The target was a protein from Cytophagales annotated as a viral A-type inclusion protein, or possibly one domain of it. Its site was mostly helical, a patch of methionines and aromatic side chains mixed with charged residues.

Target sequence: MKTILSAALLFIVSLAACNKSAEQVKEIEEEVMAIHDQVMPKMSDIMSLKKQLSAKMVELDSLQQEGVSSTTLAEQKMKAMELSQELTTADSLMMEWMYQYRGDSAKALPAGDALVYFRLEKDKITDVQKRTNQSLEAARDFLK

The starting design was a 67-residue minibinder: SEEAEEAVRALAKAGWPTWQAIQAKMPPPGEVDEETDRARRELLRTLMEGVTERAVRIKELDEAAQQ

Backbone model:
């Protein structure tokens, strides 16, 4: 009787621990997707701003060929190029994240391994979000 | 308009389930040769550029309507 009661108690505790871990995995996965969903609409903003930076560089080239020569024009052209590259990098980081992400496979792992995976992916997508927001803000400020 | 902005957000987010469905039918990255890997990356790029171009077009039409 004591052995049966001890086994039942261990079984009940194990079930509670499994449920808690499964809920943690669901919560972290949802956090990862929430960040992803915040970044996705901004990809169109990247495309739009890169087009505007391209047009700005064409305008600056025209002024230089018309004989307008100044340090300011060279600095503006260099800045436009740098901002366009930063936007391209942010876009590439998002594409690479999407390409590598295997959330469905990670959910099939033991909960401890799944939590490790999703925490790392949360860090990665958070960095993508930060890079995206920073590059958009810088480009918008320049194009004012 | 708020409706146009919500449509853009919905469109941008729709690309992700499409990509996931495509990837579910393929081996993981790193388990295919370089040619297949390059083709899959190009497929993702093409999908996301299509979604993004349509989102930009929606914003342009909305701005024209707000004149």
């Amino acid at each position: 009787m004591k052995t049966i009661l001890s086994a039942a108690l261990l079984f009940i505790v194990s079930l509670a621990a499994c449920n808690k871990s499964a809920e943690q995995v669901k919560e972290i996965e949802e956090e990862v997707m929430a960040i992803h969903d915040q970044v996705m609409p901004k990809m169109s903003d990247i495309m739009s701003l890169k087009k505007q930076l391209s047009a700005k560089m064409v305008e600056l080239d025209s002024l230089q060929q018309e004989g307008v020569s100044s340090t300011t024009l060279a600095e503006q052209k260099m800045k436009a190029m740098e901002l366009s590259q930063e936007l391209t990098t942010a876009d590439s980081l998002m594409m690479e994240w999407m390409y590598q992400y295997r959330g469905d496979s990670a959910k099939a792992l033991p909960a401890g391994d799944a939590l490790v995976y999703f925490r790392l992916e949360k860090d990665k997508i958070t960095d993508v979000q930060k890079r995206t927001n920073q590059s958009l803000e810088a480009a918008r400020d320049f194009l004012k | 308009s708020e409706e146009a902005e919500e449509a853009v957000r919905a469109l941008a987010k729709a690309g992700w389930p499409t990509w996931q469905a495509i990837q579910a039918k393929m081996p993981p990255p790193g388990e295919v040769d370089e040619e297949t890997d390059r083709a899959r990356r190009e497929l993702l790029r093409t999908l996301m550029e299509g979604v993004t171009e349509r989102a930009v077009r929606i914003k342009e039409l909305d701005e024209a309507a707000q004149q």

Two binder helices met two stretches of the target, roughly M33 to K51 and D91 to R102. Every structure and outcome here was computed, and none was measured in an experiment. Each mutation was made in the parent sequence, the best design so far, and was carried forward only if the mutant scored above it.

## Mutant 1: D37N

D37, in the binder's second helix, lay against target Y99 and hydrogen-bonded to it. Changing it to asparagine left predicted affinity about the same. N37 kept both interactions, so the negative charge seemed unnecessary.

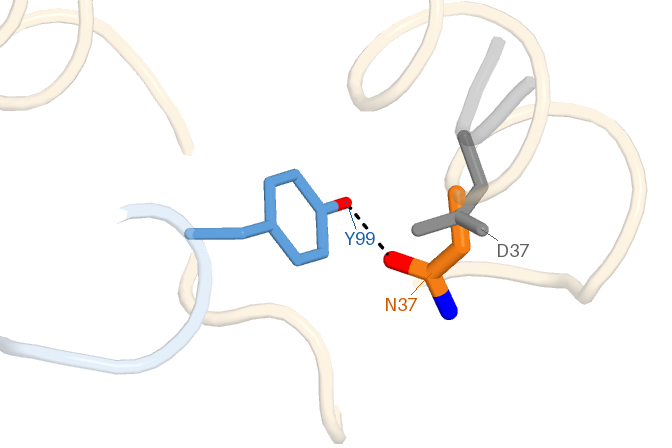
D37N beside target Y99, with the old side chain in gray, the new one in orange and the target in blue. Each close-up shows one of several predicted models, with close polar atoms joined by dashes; the description keeps to bonds found in a majority of the models.

## Mutant 2: R41N

R41N shortened a second-helix arginine that formed a salt bridge with target E96 and rested on Y99. Predicted affinity fell sharply. N41 only grazed Y99, and other contacts went too, including the bridge from binder R45 to target D91. Arginine's reach and charge probably helped seat this part of the helix.

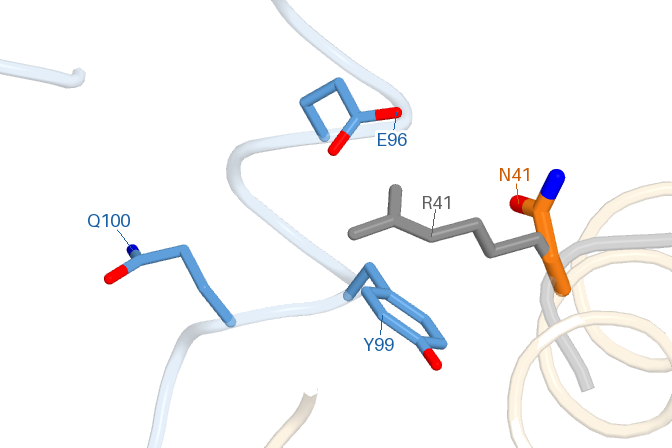
R41N with target E96, Y99 and Q100.

## Mutant 3: Q23R

In the first helix, Q23 hydrogen-bonded to the backbone of target Y99, while its own backbone bonded to target R102. An arginine here scored below the parent sequence. R23 bonded to the backbone of target Y101 in place of Y99 and lay against R102, where repulsion between positive charges may have outweighed the added contact.

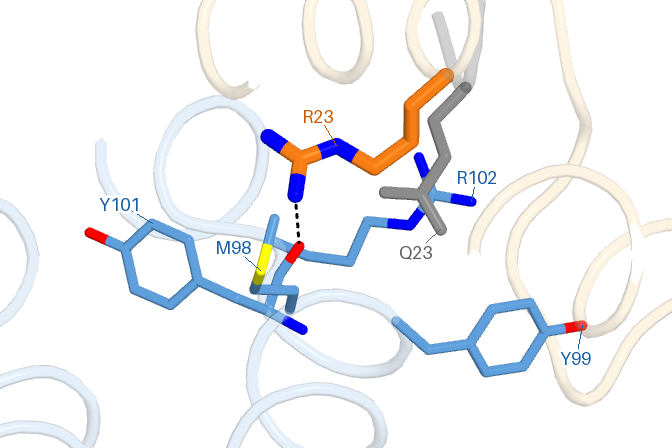
Q23R with target M98, Y99, Y101 and R102.

## Mutant 4: E53L

Leucine replaced E53, a second-helix residue touching target M47. The mutation was predicted to weaken binding. L53 still touched M47, and although binder P29 lost contact with target Q100, nothing at the mutated position explained the decline.

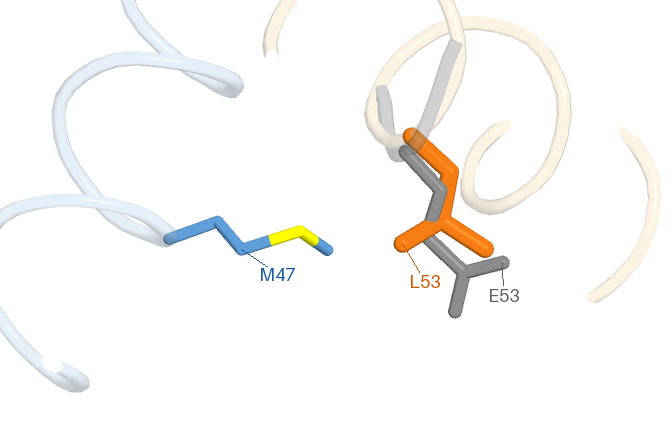
E53L beside target M47.

## Mutant 5: L44Y

L44 sat in the second helix, nestled against target M95, M98 and Y99. With tyrosine in its place, predicted affinity fell. Y44 met the same residues, while contacts elsewhere were both gained and lost. The spot may have suited leucine's shape better than a larger, more polar ring.

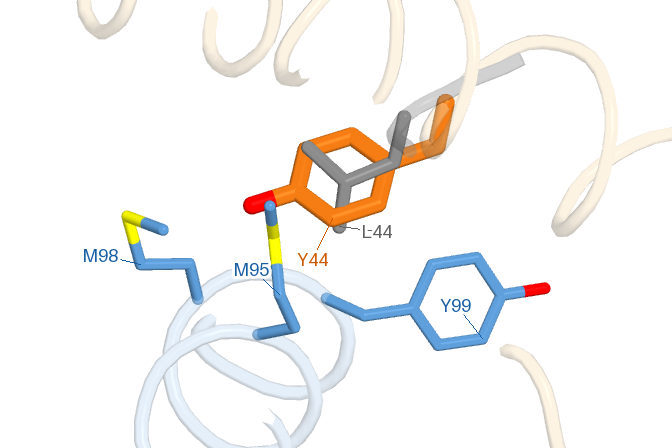
L44Y with target M95, M98 and Y99.

## Mutant 6: R45L

The neighboring R45, which formed a salt bridge with target D91 and leaned on M95, became leucine. This mutant scored about level with the parent sequence. L45 kept the M95 contact without the bridge, suggesting that the charge pair contributed little.

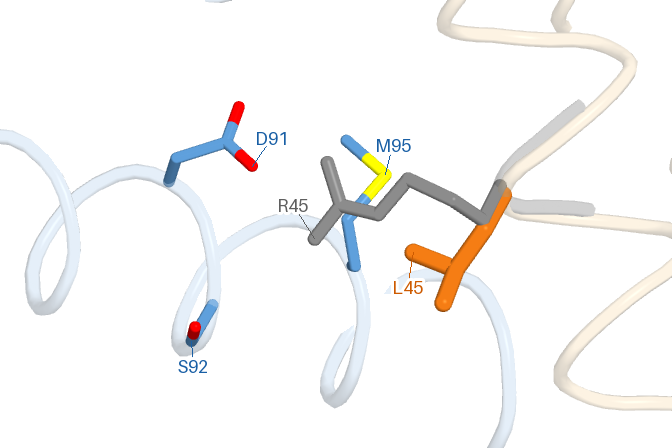
R45L with target D91, S92 and M95.

## Mutant 7: M48K

M48K put lysine where a second-helix methionine lay among target M40, M95 and M98. It scored far below the parent sequence. The binder could no longer be placed reliably, so its new contacts were unknown. A likely cause was the cost of burying a charge among nonpolar side chains.

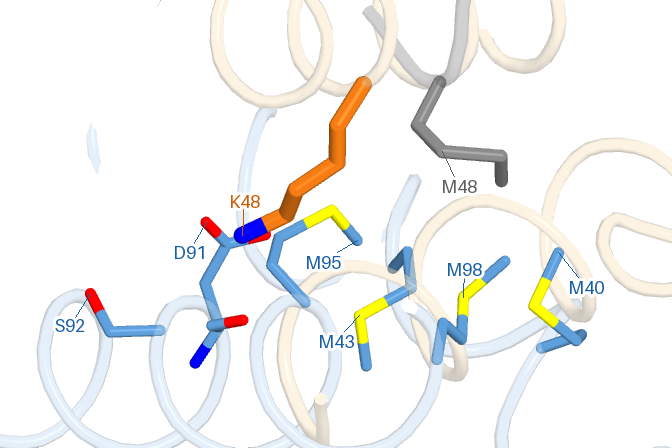
M48K laid onto the parent's pose, with target M40, M43, D91, S92, M95 and M98.

## Mutant 8: R45E

R45E reversed the charge of the binder arginine that paired with target D91 and touched M95. Predicted affinity hardly moved. E45 lost the salt bridge but stayed against M95, as leucine had, another sign that charge mattered little here.

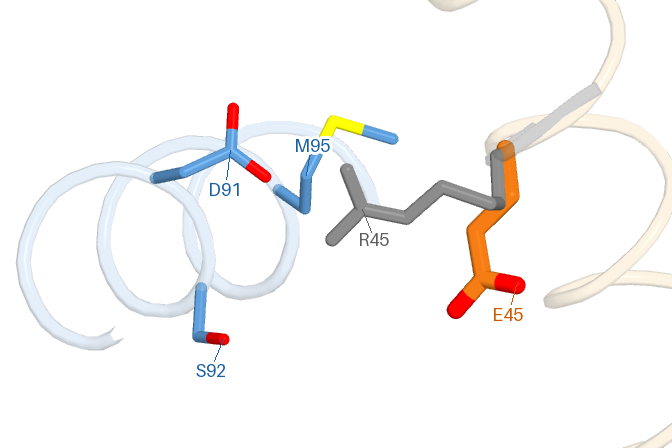
R45E with target D91, S92 and M95.

## Mutant 9: A12F

A12, a small first-helix residue touching target M40 and P41, became phenylalanine. Predicted affinity rose substantially, and this mutant became the parent sequence. F12 kept those contacts and reached target M43, as did binder T52. The ring probably filled hydrophobic space that alanine had left empty, outweighing the loss of binder K13's contact with target D37 and binder W16's with target W97.

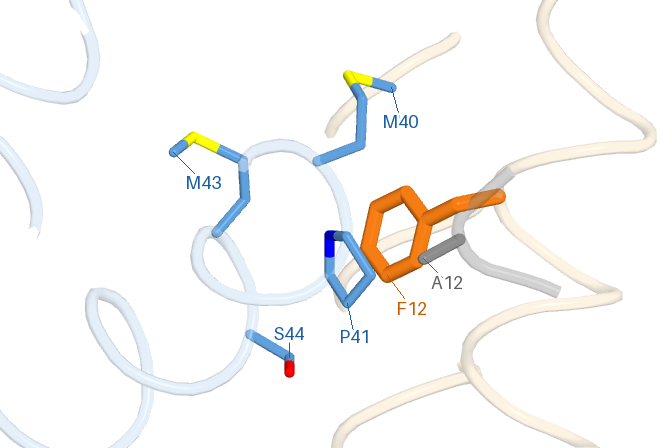
A12F with target M40, P41, M43 and S44.

## Mutant 10: D37N

Binder D37 still touched and hydrogen-bonded to target Y99 when asparagine was tried in the F12 background. The mutant scored about even with its parent. Both interactions again survived, so an amide appeared to serve as well as a carboxylate.

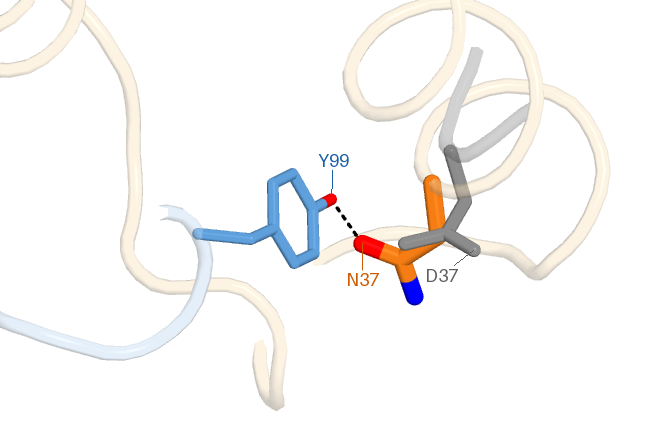
D37N beside target Y99.

## Mutant 11: L44M

L44M exchanged the branched binder side chain against target M95, M98 and Y99 for a flexible, unbranched one. It was predicted to weaken binding. M44 had the same partners, so the contacts offered no explanation. Together with L44Y, the result hinted that leucine's particular shape mattered.

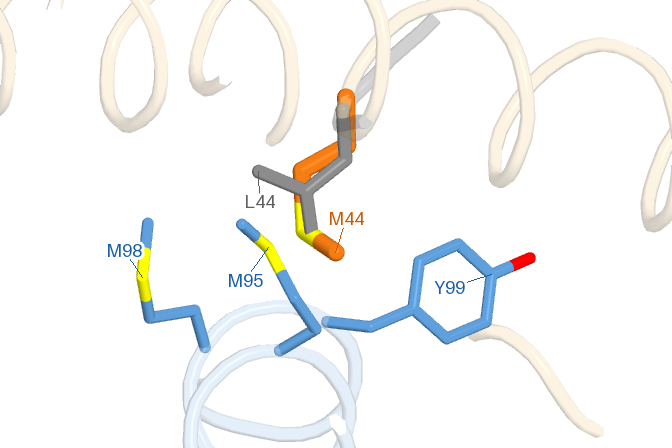
L44M with target M95, M98 and Y99.

## Mutant 12: P17E

P17, in the first helix, had no lasting contact with the target and was changed to glutamate. The mutant scored above the parent sequence and replaced it, carrying both A12F and P17E forward. E17 made no consistent contact either, but its neighbor W16 gained target M40 and regained W97. Proline cannot donate a backbone hydrogen bond, so removing it may have steadied the helix and helped position W16.

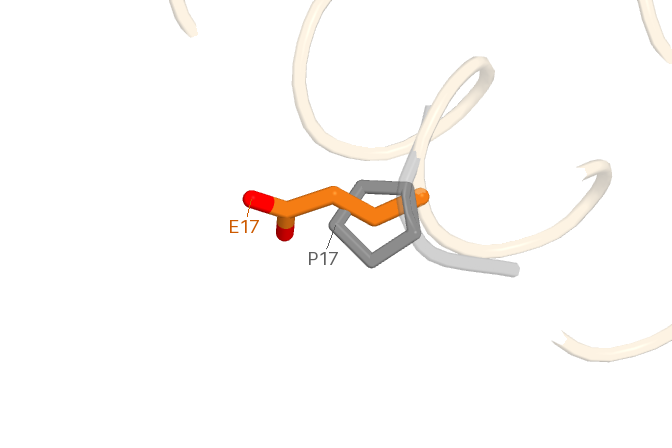
P17E, with no target residue close enough to draw.

## Mutant 13: K59L

Late in the second helix, K59 made a hydrogen bond to target S44 and a salt bridge with D45. Swapping in leucine had little effect on predicted affinity. L59 merely brushed S44, so those polar interactions seemed dispensable, perhaps because water competed for them.

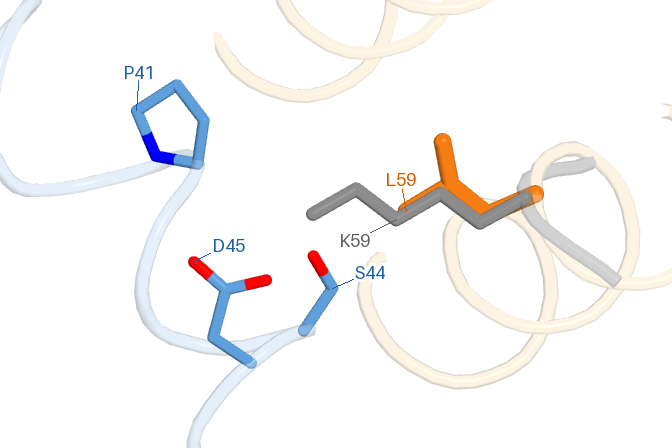
K59L with target P41, S44 and D45.

## Mutant 14: M26L

M26L altered a binder loop residue whose backbone hydrogen-bonded to target R102. It scored much like the parent sequence. L26 made only glancing contact with R102, suggesting that neither the bond nor the methionine was essential.

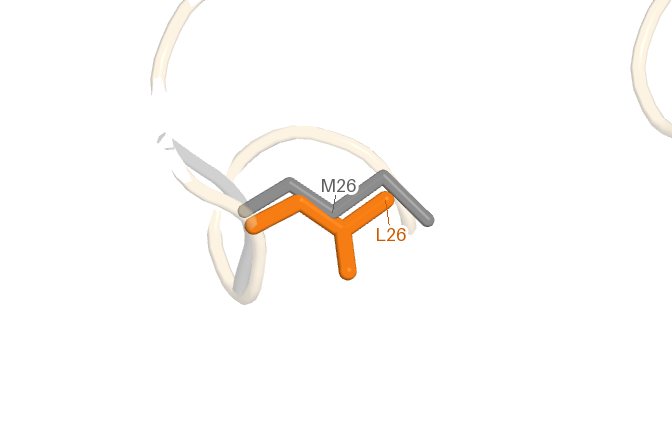
M26L, with no target residue near enough to show.

## Mutant 15: W19Y

First-helix W19, which rested on target Y99 and hydrogen-bonded to the backbone of M98, became tyrosine. Predicted affinity held steady. Y19 touched both residues and bonded to the Y99 backbone instead. Binder R40 gained a hydrogen bond to Y99, while binder L44 lost contact with target M95 and M98, so gains and losses may have balanced.

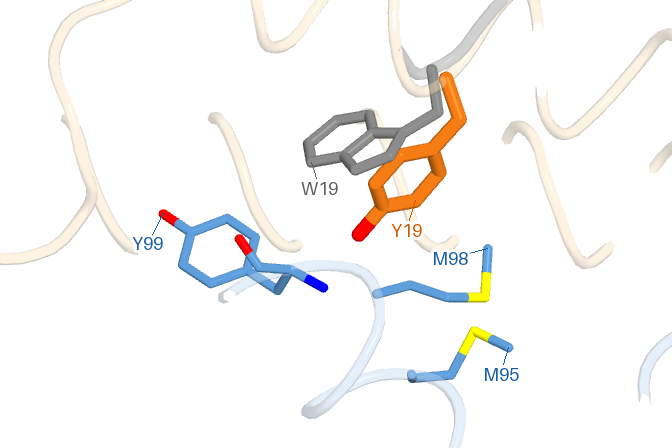
W19Y with target M95, M98 and Y99.

## Mutant 16: M48F

Phenylalanine took the place of binder M48, amid target M40, M95 and M98. The mutation was predicted to leave binding about as strong as before. F48 touched the same methionines, though binder W16 lost M40. Set beside M48K, this suggested that nonpolar character counted for more than exact shape here.

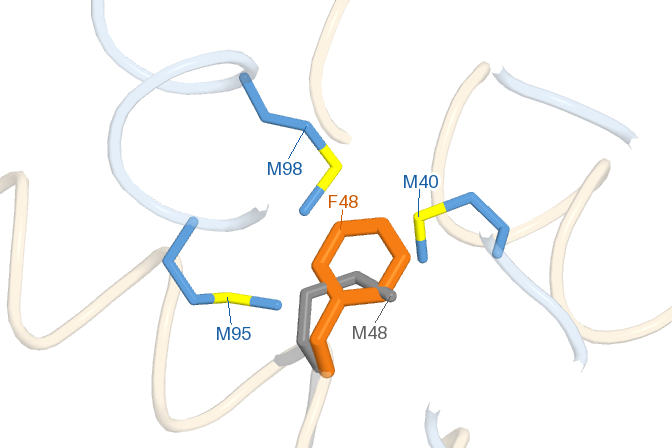
M48F with target M40, M95 and M98.

## Mutant 17: F12Y

F12Y added a hydroxyl to the binder ring that now lay against target M40, P41, M43 and S44. The mutant scored on a par with its parent. Y12 kept those contacts and hydrogen-bonded to the S44 backbone, while binder T52 lost target M43. The ring itself probably supplied most of the benefit over alanine.

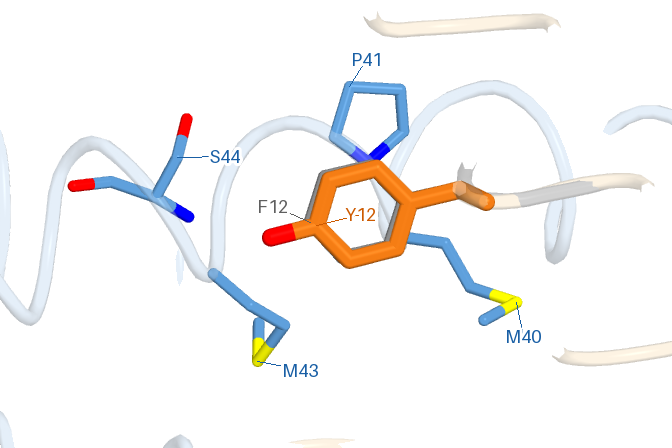
F12Y with target M40, P41, M43 and S44.

## Mutant 18: R40I

Second-helix R40 touched target Y99 and sat near the similarly charged target R102. With isoleucine there, predicted affinity was essentially unchanged. I40 kept the Y99 contact and removed the like-charge pairing, which had apparently cost little.

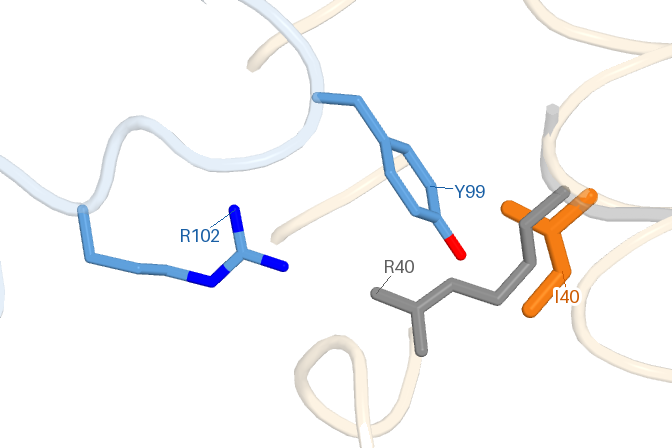
R40I with target Y99 and R102.

## What the target wanted

The best design carried A12F and P17E. It scored far above the starting design, and its interface was predicted with confidence.

Final sequence: SEEAEEAVRALFKAGWETWQAIQAKMPPPGEVDEETDRARRELLRTLMEGVTERAVRIKELDEAAQQ

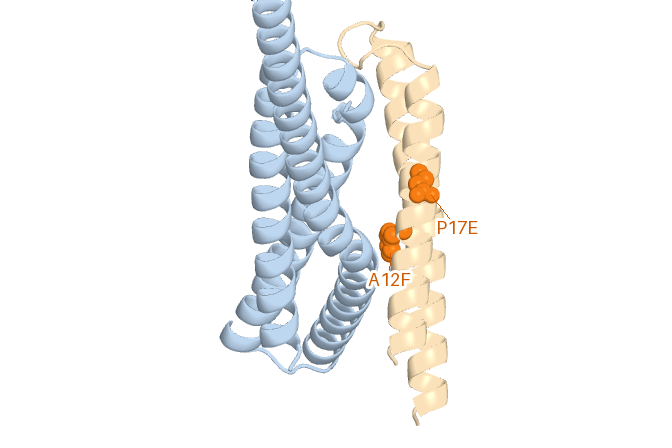
The final complex, with the target in pale blue, the binder in pale orange and the changed side chains, F12 and E17, as orange spheres.

The predictions favored a binder that covered the target's methionines with well-fitted nonpolar side chains: phenylalanine or tyrosine at position 12, leucine at 44, and methionine or phenylalanine at 48. Binder W16 lay across a broad patch including target M33, W97 and Y101, although it was never mutated. Beside it, glutamate was favored over proline at 17, possibly for the sake of the helix.

Among the binder's polar residues, the predictions favored keeping R41 against target E96 and Y99, Q23 at the target backbone, and E53 beside target M47. Position 19 accepted tryptophan or tyrosine, and positions 26, 37, 40, 45 and 59 tolerated the replacements tried, even when a salt bridge was lost. The changes to avoid most, by these predictions, were lysine in the methionine cluster at binder position 48 and a short, neutral asparagine at 41, followed by arginine at 23, tyrosine or methionine at 44, and leucine at 53.